Antibody replacements against a Bacillaceae HPr domain

The target was an HPr domain-containing protein from Bacillaceae, possibly one domain of a longer chain, and the binder was an antibody Fv with a heavy chain (HC) and a light chain (LC). The starting design had no dependable modelled position on the target. All structures and effects described here came from computation, and none was measured in an experiment.

Target sequence: MVLKTIQLNRKSGLDSRAINQLVQVTSQFESDIYLTYNGHKVNCKSIMGVLSLAIPNNAEISLEASGSDDREALKQLIETIETLN

Starting design: VH: DVQLQESGPSLVKPSQTLSLTCSVTGDSIGSGKWSWIRKFPGNRLEYMGFVRSSGRTGYNPSLKSRISITRDTSKNQYYLDLNSVTTEDTATYYCANGILDYWGQGTLVTVSA VL: DIVLTQSPATLSVTPGNSVSLSCRASQSVGYNLHWYQQKSHESPRLLIKYANLRVSGIPSRFSGSGSGTDFTLSINSVETEDFGMYFCQQSYKDHSTFGGGTKLEIK

Predicted complex (target, then binder):
């Protein structure tokens, strides 16, 4: 299991298009992946789950992955989020 | 930096097994997905298959009866075995990581009597 | 198999002009479509991942768009180093596939 806390730096928050893309990236991995914001933890492979967090601009979020590809999954998710920001 | 390097024979006779090694440096194959791709004369790319760090594989259906992809995490290497080759298997063979953002330099394998 | 059809097969362009390359999938792949450049005697180079996410280090003149079945790679103000082959690749299924390629050449 690996965990990383990251700071979002975009003026706009994660809109539905950005979340759909993030979930598509997440879905390529076999690991269990969770996103936490403000004490609420959701399955990062669920569009509706991530949307329910209503993550604002400049939010701090945590990503955790557990499984056979957890390190690669977290690396790619962080890179994806940095590109979307 | 992640680097992948293919090694193996450049010439294989028909009906033999083509065996290639991918050596990985700068990252561990103990996590993620590791792929083999080939490029035929005429610039056509074919995804051959993958092995995950868990040992789970996925193969191109057209190759399923002839292909085996395996790994040795202690050597940080993974392997391609393609059985019963014909001249149609002549191609440049590449190894690449999971989302195909790091590729080896490729190795040309010619199948000829 | 998910078939990716790239068009045109060859595209001749004068440096400085802009071009668009098409990739159409035989079934929806969502955003799981990636673009590669391959120059002579080189390995493929990932340009755009997940339809529209430009990889770090790729010039901003490259952009991707589309989802589902229709995808476009755009190159604004083509430079001489951009000539070569361009491939799309889907990762929606375990059995990934590539398009047939578009050759970008100098006019």
């Amino acid at each position: 299991m690996v965990l990383k806390t990251i700071q979002l730096n975009r003026k706009s928050g994660l809109d539905s298009r950005a979340i759909n893309q993030l979930v598509q990236v997440t879905s390529q991995f076999e690991s269990d992946i969770y996103l936490t914001y403000n004490g609420h933890k959701v399955n990062c492979k669920s569009i509706m789950g991530v949307l329910s967090l209503a993550i604002p601009n400049n939010a701090e979020i945590s990503l955790e992955a557990s499984g056979s590809d957890d390190r690669e999954a977290l690396k790619q998710l962080i890179e994806t989020i940095e590109t979307l920001n | 930096d992640v680097q992948l390097q293919e090694s193996g024979p450049s010439l294989v006779k028909p009906s033999q097994t083509l065996s290639l090694t991918c050596s990985v440096t700068g990252d561990s194959i103990g996590s993620g997905k590791w792929s083999w791709i080939r490029k035929f004369p005429g610039n056509r790319l074919e995804y051959m298959g993958f092995v995950r760090s868990s040992g789970r594989t996925g193969y191109n259906p057209s190759l399923k009866s002839r292909i085996s992809i395996t790994r040795d995490t202690s050597k940080n290497q993974y392997y391609l075995d393609l059985n019963s080759v014909t001249t149609e298997d002549t191609a440049t063979y590449y190894c690449a990581n999971g989302i195909l953002d790091y590729w080896g330099q490729g190795t040309l394998v010619t199948v000829s009597a | 198999d998910i078939v990716l059809t790239q068009s045109p097969a060859t595209l001749s362009v004068t440096p400085g002009n802009s071009v668009s390359l098409s990739c159409r999938a035989s079934q929806s792949v969502g955003y799981n479509l990636h673009w590669y450049q391959q120059k002579s005697h080189e390995s493929p180079r990932l340009l755009i991942k997940y339809a529209n996410l430009r990889v770090s280090g790729i010039p901003s003149r490259f952009s991707g768009s589309g989802s589902g079945t229709d995808f476009t790679l755009s190159i604004n103000s083509v430079e001489t180093e951009d000539f070569g082959m361009y491939f799309c690749q889907q990762s929606y299924k375990d059995h990934s596939t590539f398009g047939g390629g578009t050759k970008l050449e100098i006019k």

Residues are numbered sequentially along each chain rather than by an antibody scheme, and those marked HC or LC belong to the binder. Each round was built on and compared with the template, meaning the best design up to that point.

Round 1. HC R52T in CDR-H2, together with LC N52R in CDR-L2, was predicted to be harmful. The pair removed a long, positive side chain from one loop and added one to another. Neither the starting design nor the variant could be placed reliably on the target, so contacts could not explain the difference. The starting design remained the template.

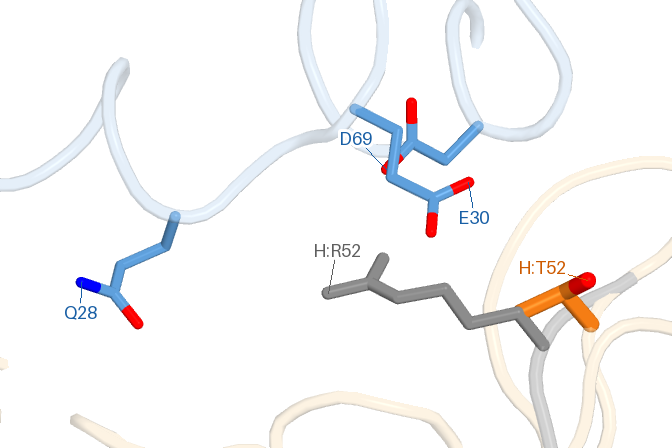
HC R52T near target Q28, E30 and D69, with the old side chain gray, the new one orange and target residues blue, as in all the close-ups. Dashes in these pictures mark polar contacts in a single prediction; the description keeps to bonds found in a majority of the models.

Round 2. The replacements HC G30D in CDR-H1 and HC S53V in CDR-H2 were predicted to stabilize the complex. The model now settled into a definite pose, in which HC D30 formed a salt bridge with target R71 and HC V53 rested against target S68. Glycine had offered no side chain for charge pairing, and valine presented more nonpolar surface than serine. Either change might have helped anchor the heavy chain, and both entered the template.

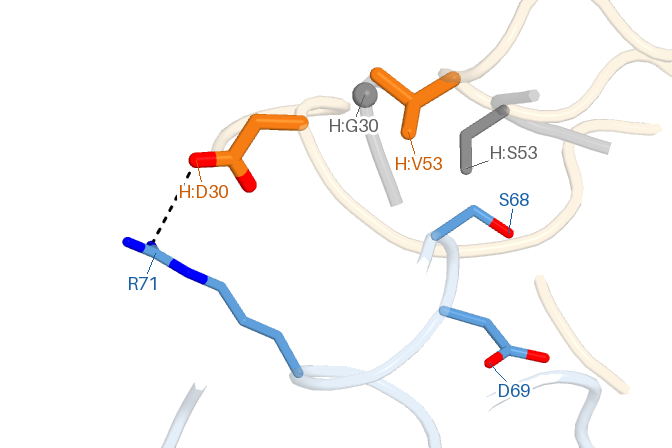
HC G30D and HC S53V with target S68, D69 and R71.

Round 3. On its own, LC K49V, in the framework just before CDR-L2, was predicted to be very harmful. The lysine had made a hydrogen bond to target Q76 and a salt bridge with target E79, both on one helix. Valine is short and uncharged and can supply neither interaction, which probably explains why the variant lost its defined pose. The lysine stayed, an example of a framework residue serving directly in an interface.

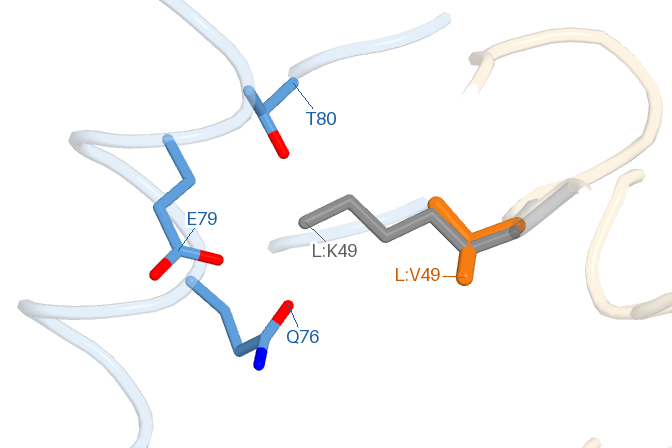
LC K49V with target Q76, E79 and T80, the variant overlaid on the template's pose.

Round 4. Combining HC Y102D in CDR-H3 with LC Y50M in CDR-L2 was predicted to be harmless, with no clear gain. HC position 102 only grazed target K75 as either residue, so the new acid found no salt bridge. LC Y50 had lain against target V25, while the flexible methionine reached target Q24, V25 and Q28. Nearby, LC N32 gained a hydrogen bond to target S27 but lost its packing against Q28, and LC L53 lost contact with target T80. These shifts may have offset one another, and the template was unchanged.

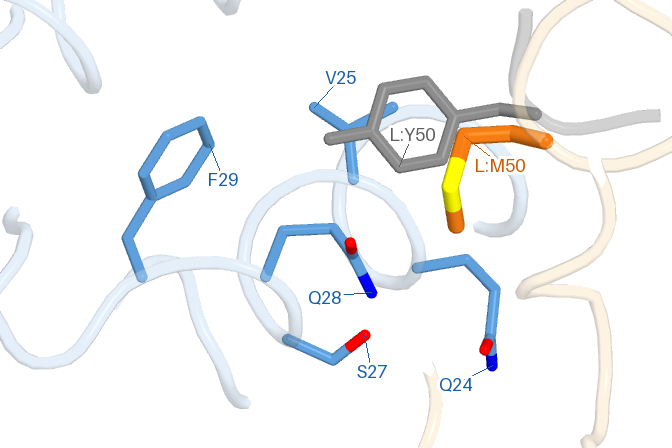
LC Y50M with target Q24, V25, S27, Q28 and F29.

Round 5. HC D101Y in CDR-H3 and the framework replacement LC K49S were together predicted to destabilize the complex severely. The variant had no trustworthy placement. HC D101 had hydrogen-bonded to target Q76, although it also lay close to the like charge of target E79. Any relief from removing that repulsion came with the loss of the lysine that engaged both target residues. Given round 3, losing LC K49 could have been enough, leaving the tyrosine's own effect unknown. Neither replacement was kept.

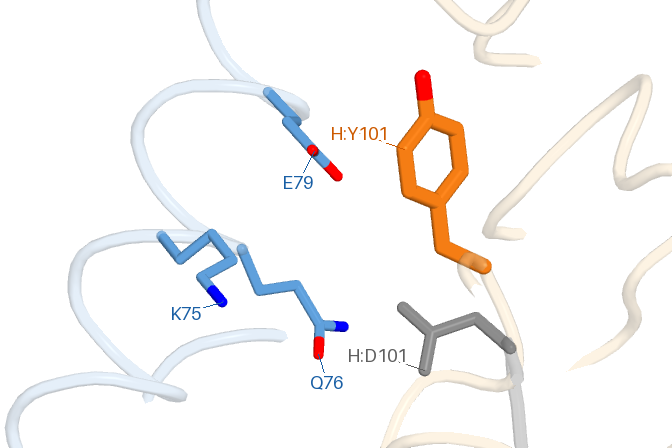
HC D101Y with target K75, Q76 and E79.

Round 6. For HC S31E in CDR-H1 with LC Y31F in CDR-L1, the prediction was strongly harmful. HC S31 had hydrogen-bonded to the backbone of target D70, R71 and E72 and nestled against R71, while LC Y31 had contacted target Q24. After the change, the binder's position became uncertain. Glutamate may have been a poor fit beside that largely acidic stretch, though the loss of the tyrosine hydroxyl was not tested separately. Both were discarded.

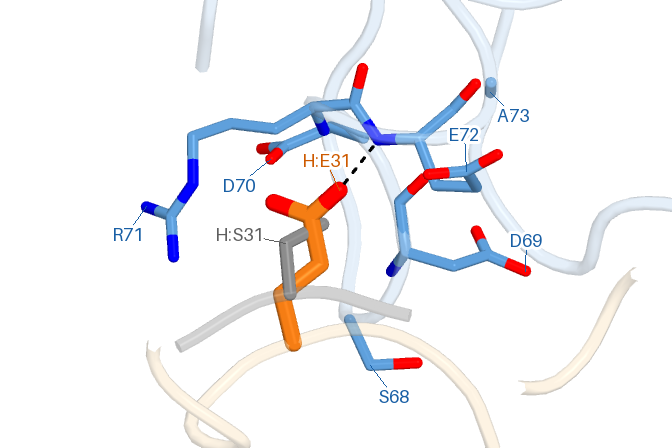
HC S31E with target S68, D69, D70, R71, E72 and A73.

Round 7. LC Y50R in CDR-L2, paired with LC S91N in CDR-L3, was predicted to destabilize the complex greatly. The tyrosine had covered target V25 and the serine had hydrogen-bonded to target Q28, but the variant yielded no reliable pose. Since methionine had been tolerated at LC position 50, a charge next to the nonpolar valine was one plausible problem. The larger asparagine could also have disturbed the bond to Q28. The template stood.

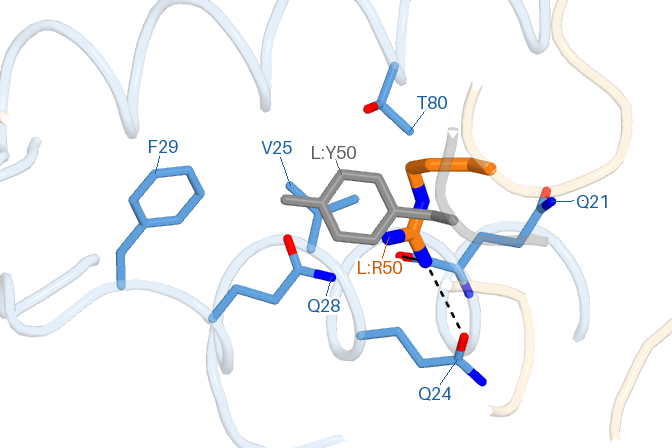
LC Y50R with target Q21, Q24, V25, Q28, F29 and T80.

Round 8. Two CDR-L1 replacements, LC Y31L and LC N32L, were predicted to be very helpful. Where the tyrosine had met only target Q24, LC L31 lay against both Q21 and Q24 and hydrogen-bonded to Q24 through its backbone. LC L32 gave up the asparagine's hydrogen bond to target Q28 but fitted against both Q24 and Q28. Glutamine has methylene groups beneath its polar tip, so this helix face may have rewarded close nonpolar packing. Elsewhere, HC S31 exchanged a bond to the backbone of target D70 for one to that of S68, and HC D101 lost its bond to target Q76. The two leucines were carried forward and shared the credit.

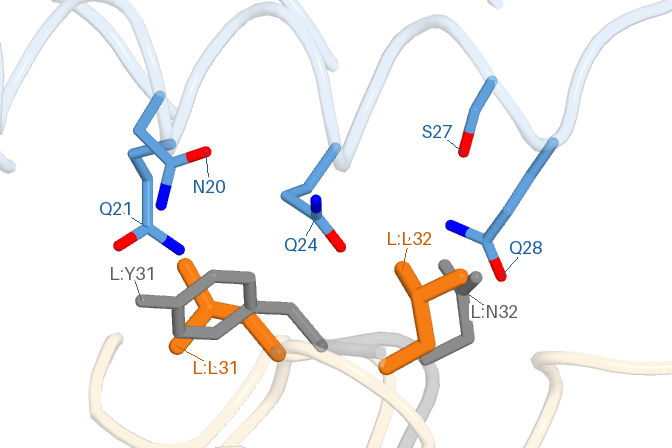
LC Y31L and LC N32L with target N20, Q21, Q24, S27 and Q28.

Round 9. LC K49R in the framework and LC L53D in CDR-L2 were jointly predicted to be highly harmful. No convincing pose survived. The lysine had still been bonded to target Q76 and E79, and the leucine had sat against target Q21, T80 and T83. Aspartate put a charge in place of that nonpolar contact, on the helix bearing E79, and was a likely culprit. Arginine preserved the positive charge but might not have matched lysine's geometry. Neither was adopted.

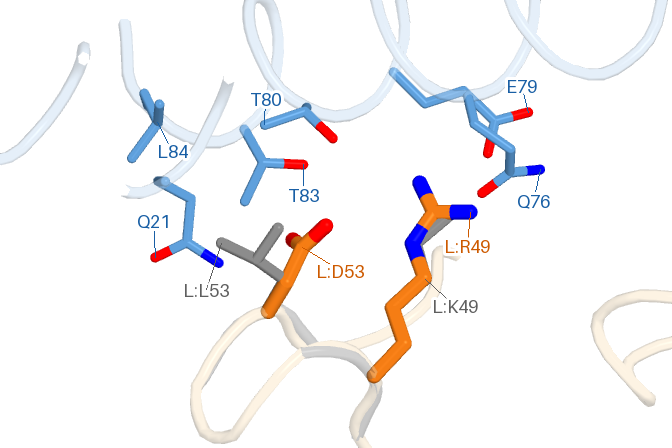
LC L53D and LC K49R with target Q21, Q76, E79, T80, T83 and L84, the variant overlaid on the template's pose.

Round 10. In CDR-H1, HC D30N with HC S31A was predicted to be harmless, though no improvement. The asparagine lost the salt bridge to target R71 and found no lasting partner. The alanine, unable to repeat the serine's hydrogen bond to the backbone of target S68, merely brushed that residue. HC D27 also lost a salt bridge to R71, and HC S28 a backbone hydrogen bond to it. The lack of a clear cost suggested that these polar contacts contributed little in this template, which was retained.

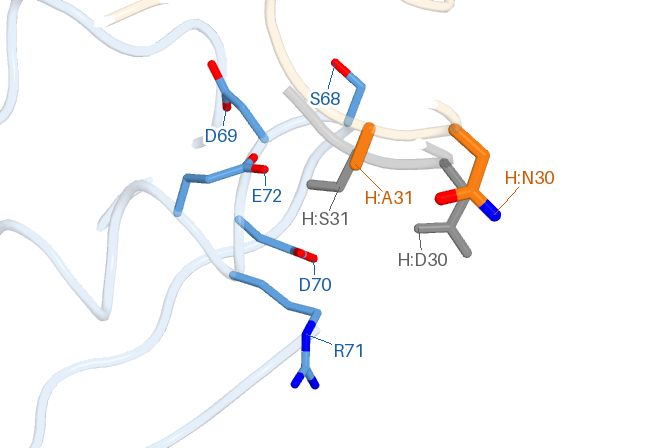
HC S31A and HC D30N with target S68, D69, D70, R71 and E72.

Round 11. The CDR-L3 pair LC S91T and LC Y92F was predicted to be essentially neutral. Threonine kept a hydroxyl and with it the hydrogen bond to target Q28, while LC position 92 made no consistent contact as either aromatic residue. HC S31 regained its bond to the backbone of target D70 and HC D101 formed a salt bridge with target K75, without evident benefit. The pair was not carried forward.

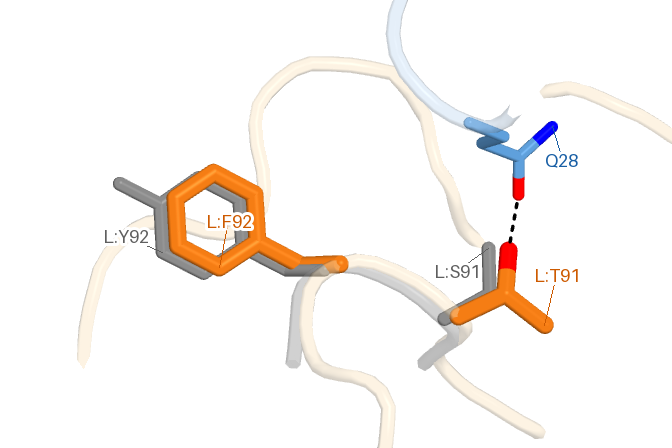
LC S91T and LC Y92F with target Q28.

Round 12. The single CDR-H1 replacement HC S31H was predicted to stabilize the complex. The serine had hydrogen-bonded to the backbone of target S68, whereas the histidine lay against S68 and R71 and hydrogen-bonded to R71. Its ring probably helped by offering more surface than serine or alanine without glutamate's negative charge. The gain came even though HC S28 lost its backbone bond to R71 and HC D27 moved near the like charge of target E72. HC H31 joined the template.

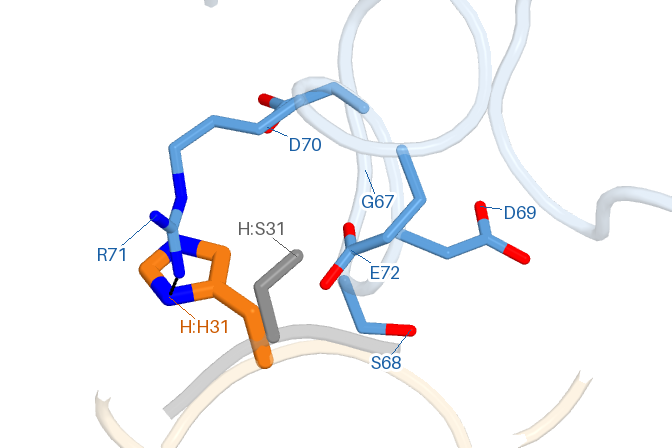
HC S31H with target G67, S68, D69, D70, R71 and E72.

Round 13. Introducing HC G32R in CDR-H1 and LC S91Y in CDR-L3 was predicted to be harmful. The glycine had made a backbone-to-backbone hydrogen bond with target S68, which the arginine lost while approaching the positive target K75. The tyrosine kept the backbone hydrogen bond to target Q28 but not the side-chain one. CDR-H2 also rearranged: HC R52 traded its salt bridge with target E30 for a bond to the Q28 backbone, HC S54 bonded to E30, and HC V53 met target D69. Charge repulsion, the lost bonds or both may have been responsible, and the pair was dropped.

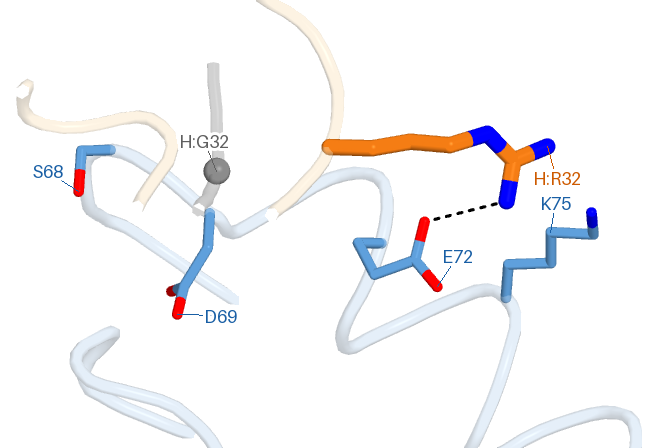
HC G32R with target S68, D69, E72 and K75.

Round 14. At the same two positions, HC G32S with LC S91T was predicted to be helpful. In place of the glycine's backbone bond to target S68, the serine contacted target D69 and hydrogen-bonded to target E72. The threonine preserved both backbone and side-chain bonds to target Q28. HC R52 and HC S54 switched bonds as in round 13, LC N52 gained a hydrogen bond to target Q21, and HC I99 lost contact with target Q76. Because LC S91T had been part of a neutral pair earlier, the serine was the likelier source of the gain, although it was never tested alone. Both passed into the template.

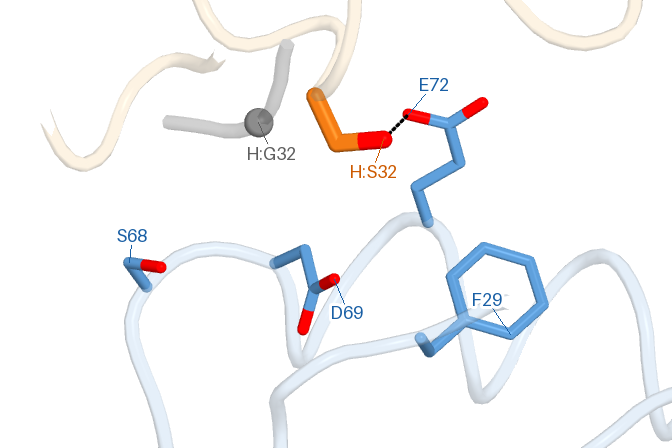
HC G32S with target F29, S68, D69 and E72.

Round 15. LC L32V in CDR-L1 plus LC R54Y in CDR-L2 was predicted to be harmless, bringing no appreciable change. The shorter valine kept the leucine's contact with target Q24 but no longer reached Q28. LC position 54 only skimmed target T83, whether arginine or tyrosine. A smaller aliphatic residue therefore seemed acceptable at LC position 32, but the template was left as it was.

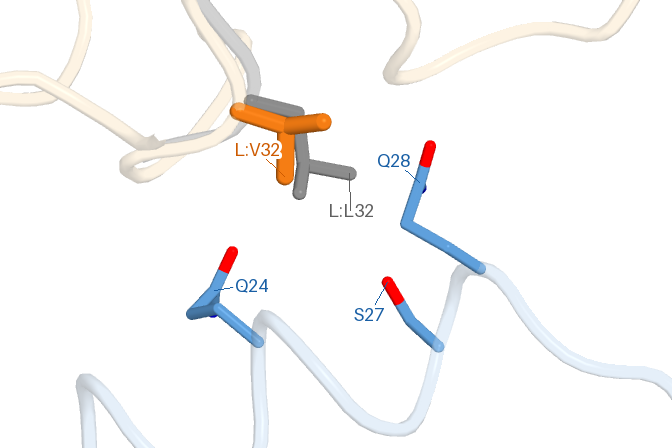
LC L32V with target Q24, S27 and Q28.

The best design overall came from round 14 and carried HC G30D, S31H, G32S and S53V with LC Y31L, N32L and S91T. It was predicted to form a far more stable complex than the starting design, with a confidently modelled interface.

Final design: VH: DVQLQESGPSLVKPSQTLSLTCSVTGDSIDHSKWSWIRKFPGNRLEYMGFVRVSGRTGYNPSLKSRISITRDTSKNQYYLDLNSVTTEDTATYYCANGILDYWGQGTLVTVSA VL: DIVLTQSPATLSVTPGNSVSLSCRASQSVGLLLHWYQQKSHESPRLLIKYANLRVSGIPSRFSGSGSGTDFTLSINSVETEDFGMYFCQQTYKDHSTFGGGTKLEIK

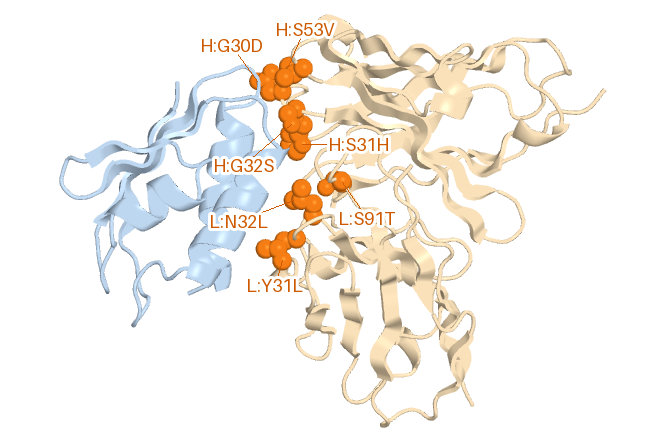
The whole final complex, with the target pale blue, the binder pale orange and side chains that differ from the start shown as orange spheres.

On the two target helices, the predictions favored nonpolar packing supported by a few polar anchors. Aliphatic residues at LC 31 and 32 covered target N20, Q21, Q24 and Q28, tyrosine or methionine at LC 50 covered V25, and LC L53 lay against Q21, T80, T83 and L84. The framework residue LC K49 engaged target Q76 and E79, and a small hydroxyl side chain at LC 91 suited Q28.

At the target's acidic loops and the adjoining E72, the predictions favored mainly hydrogen-bond donors and well-placed positive charges. HC S32 bonded to target E72, HC R52 paired with D69, and HC S54 and HC R56 engaged E30, while HC V53 rested on S68. Histidine was preferred at HC 31, although neither it nor HC D30 featured among the final model's main contacts.

The clearest thing to avoid was losing LC K49. With less certainty, since each came in a pair, the predictions also disfavored arginine at LC 50 or HC 32, an acid at LC 53 or HC 31, and asparagine or tyrosine at LC 91.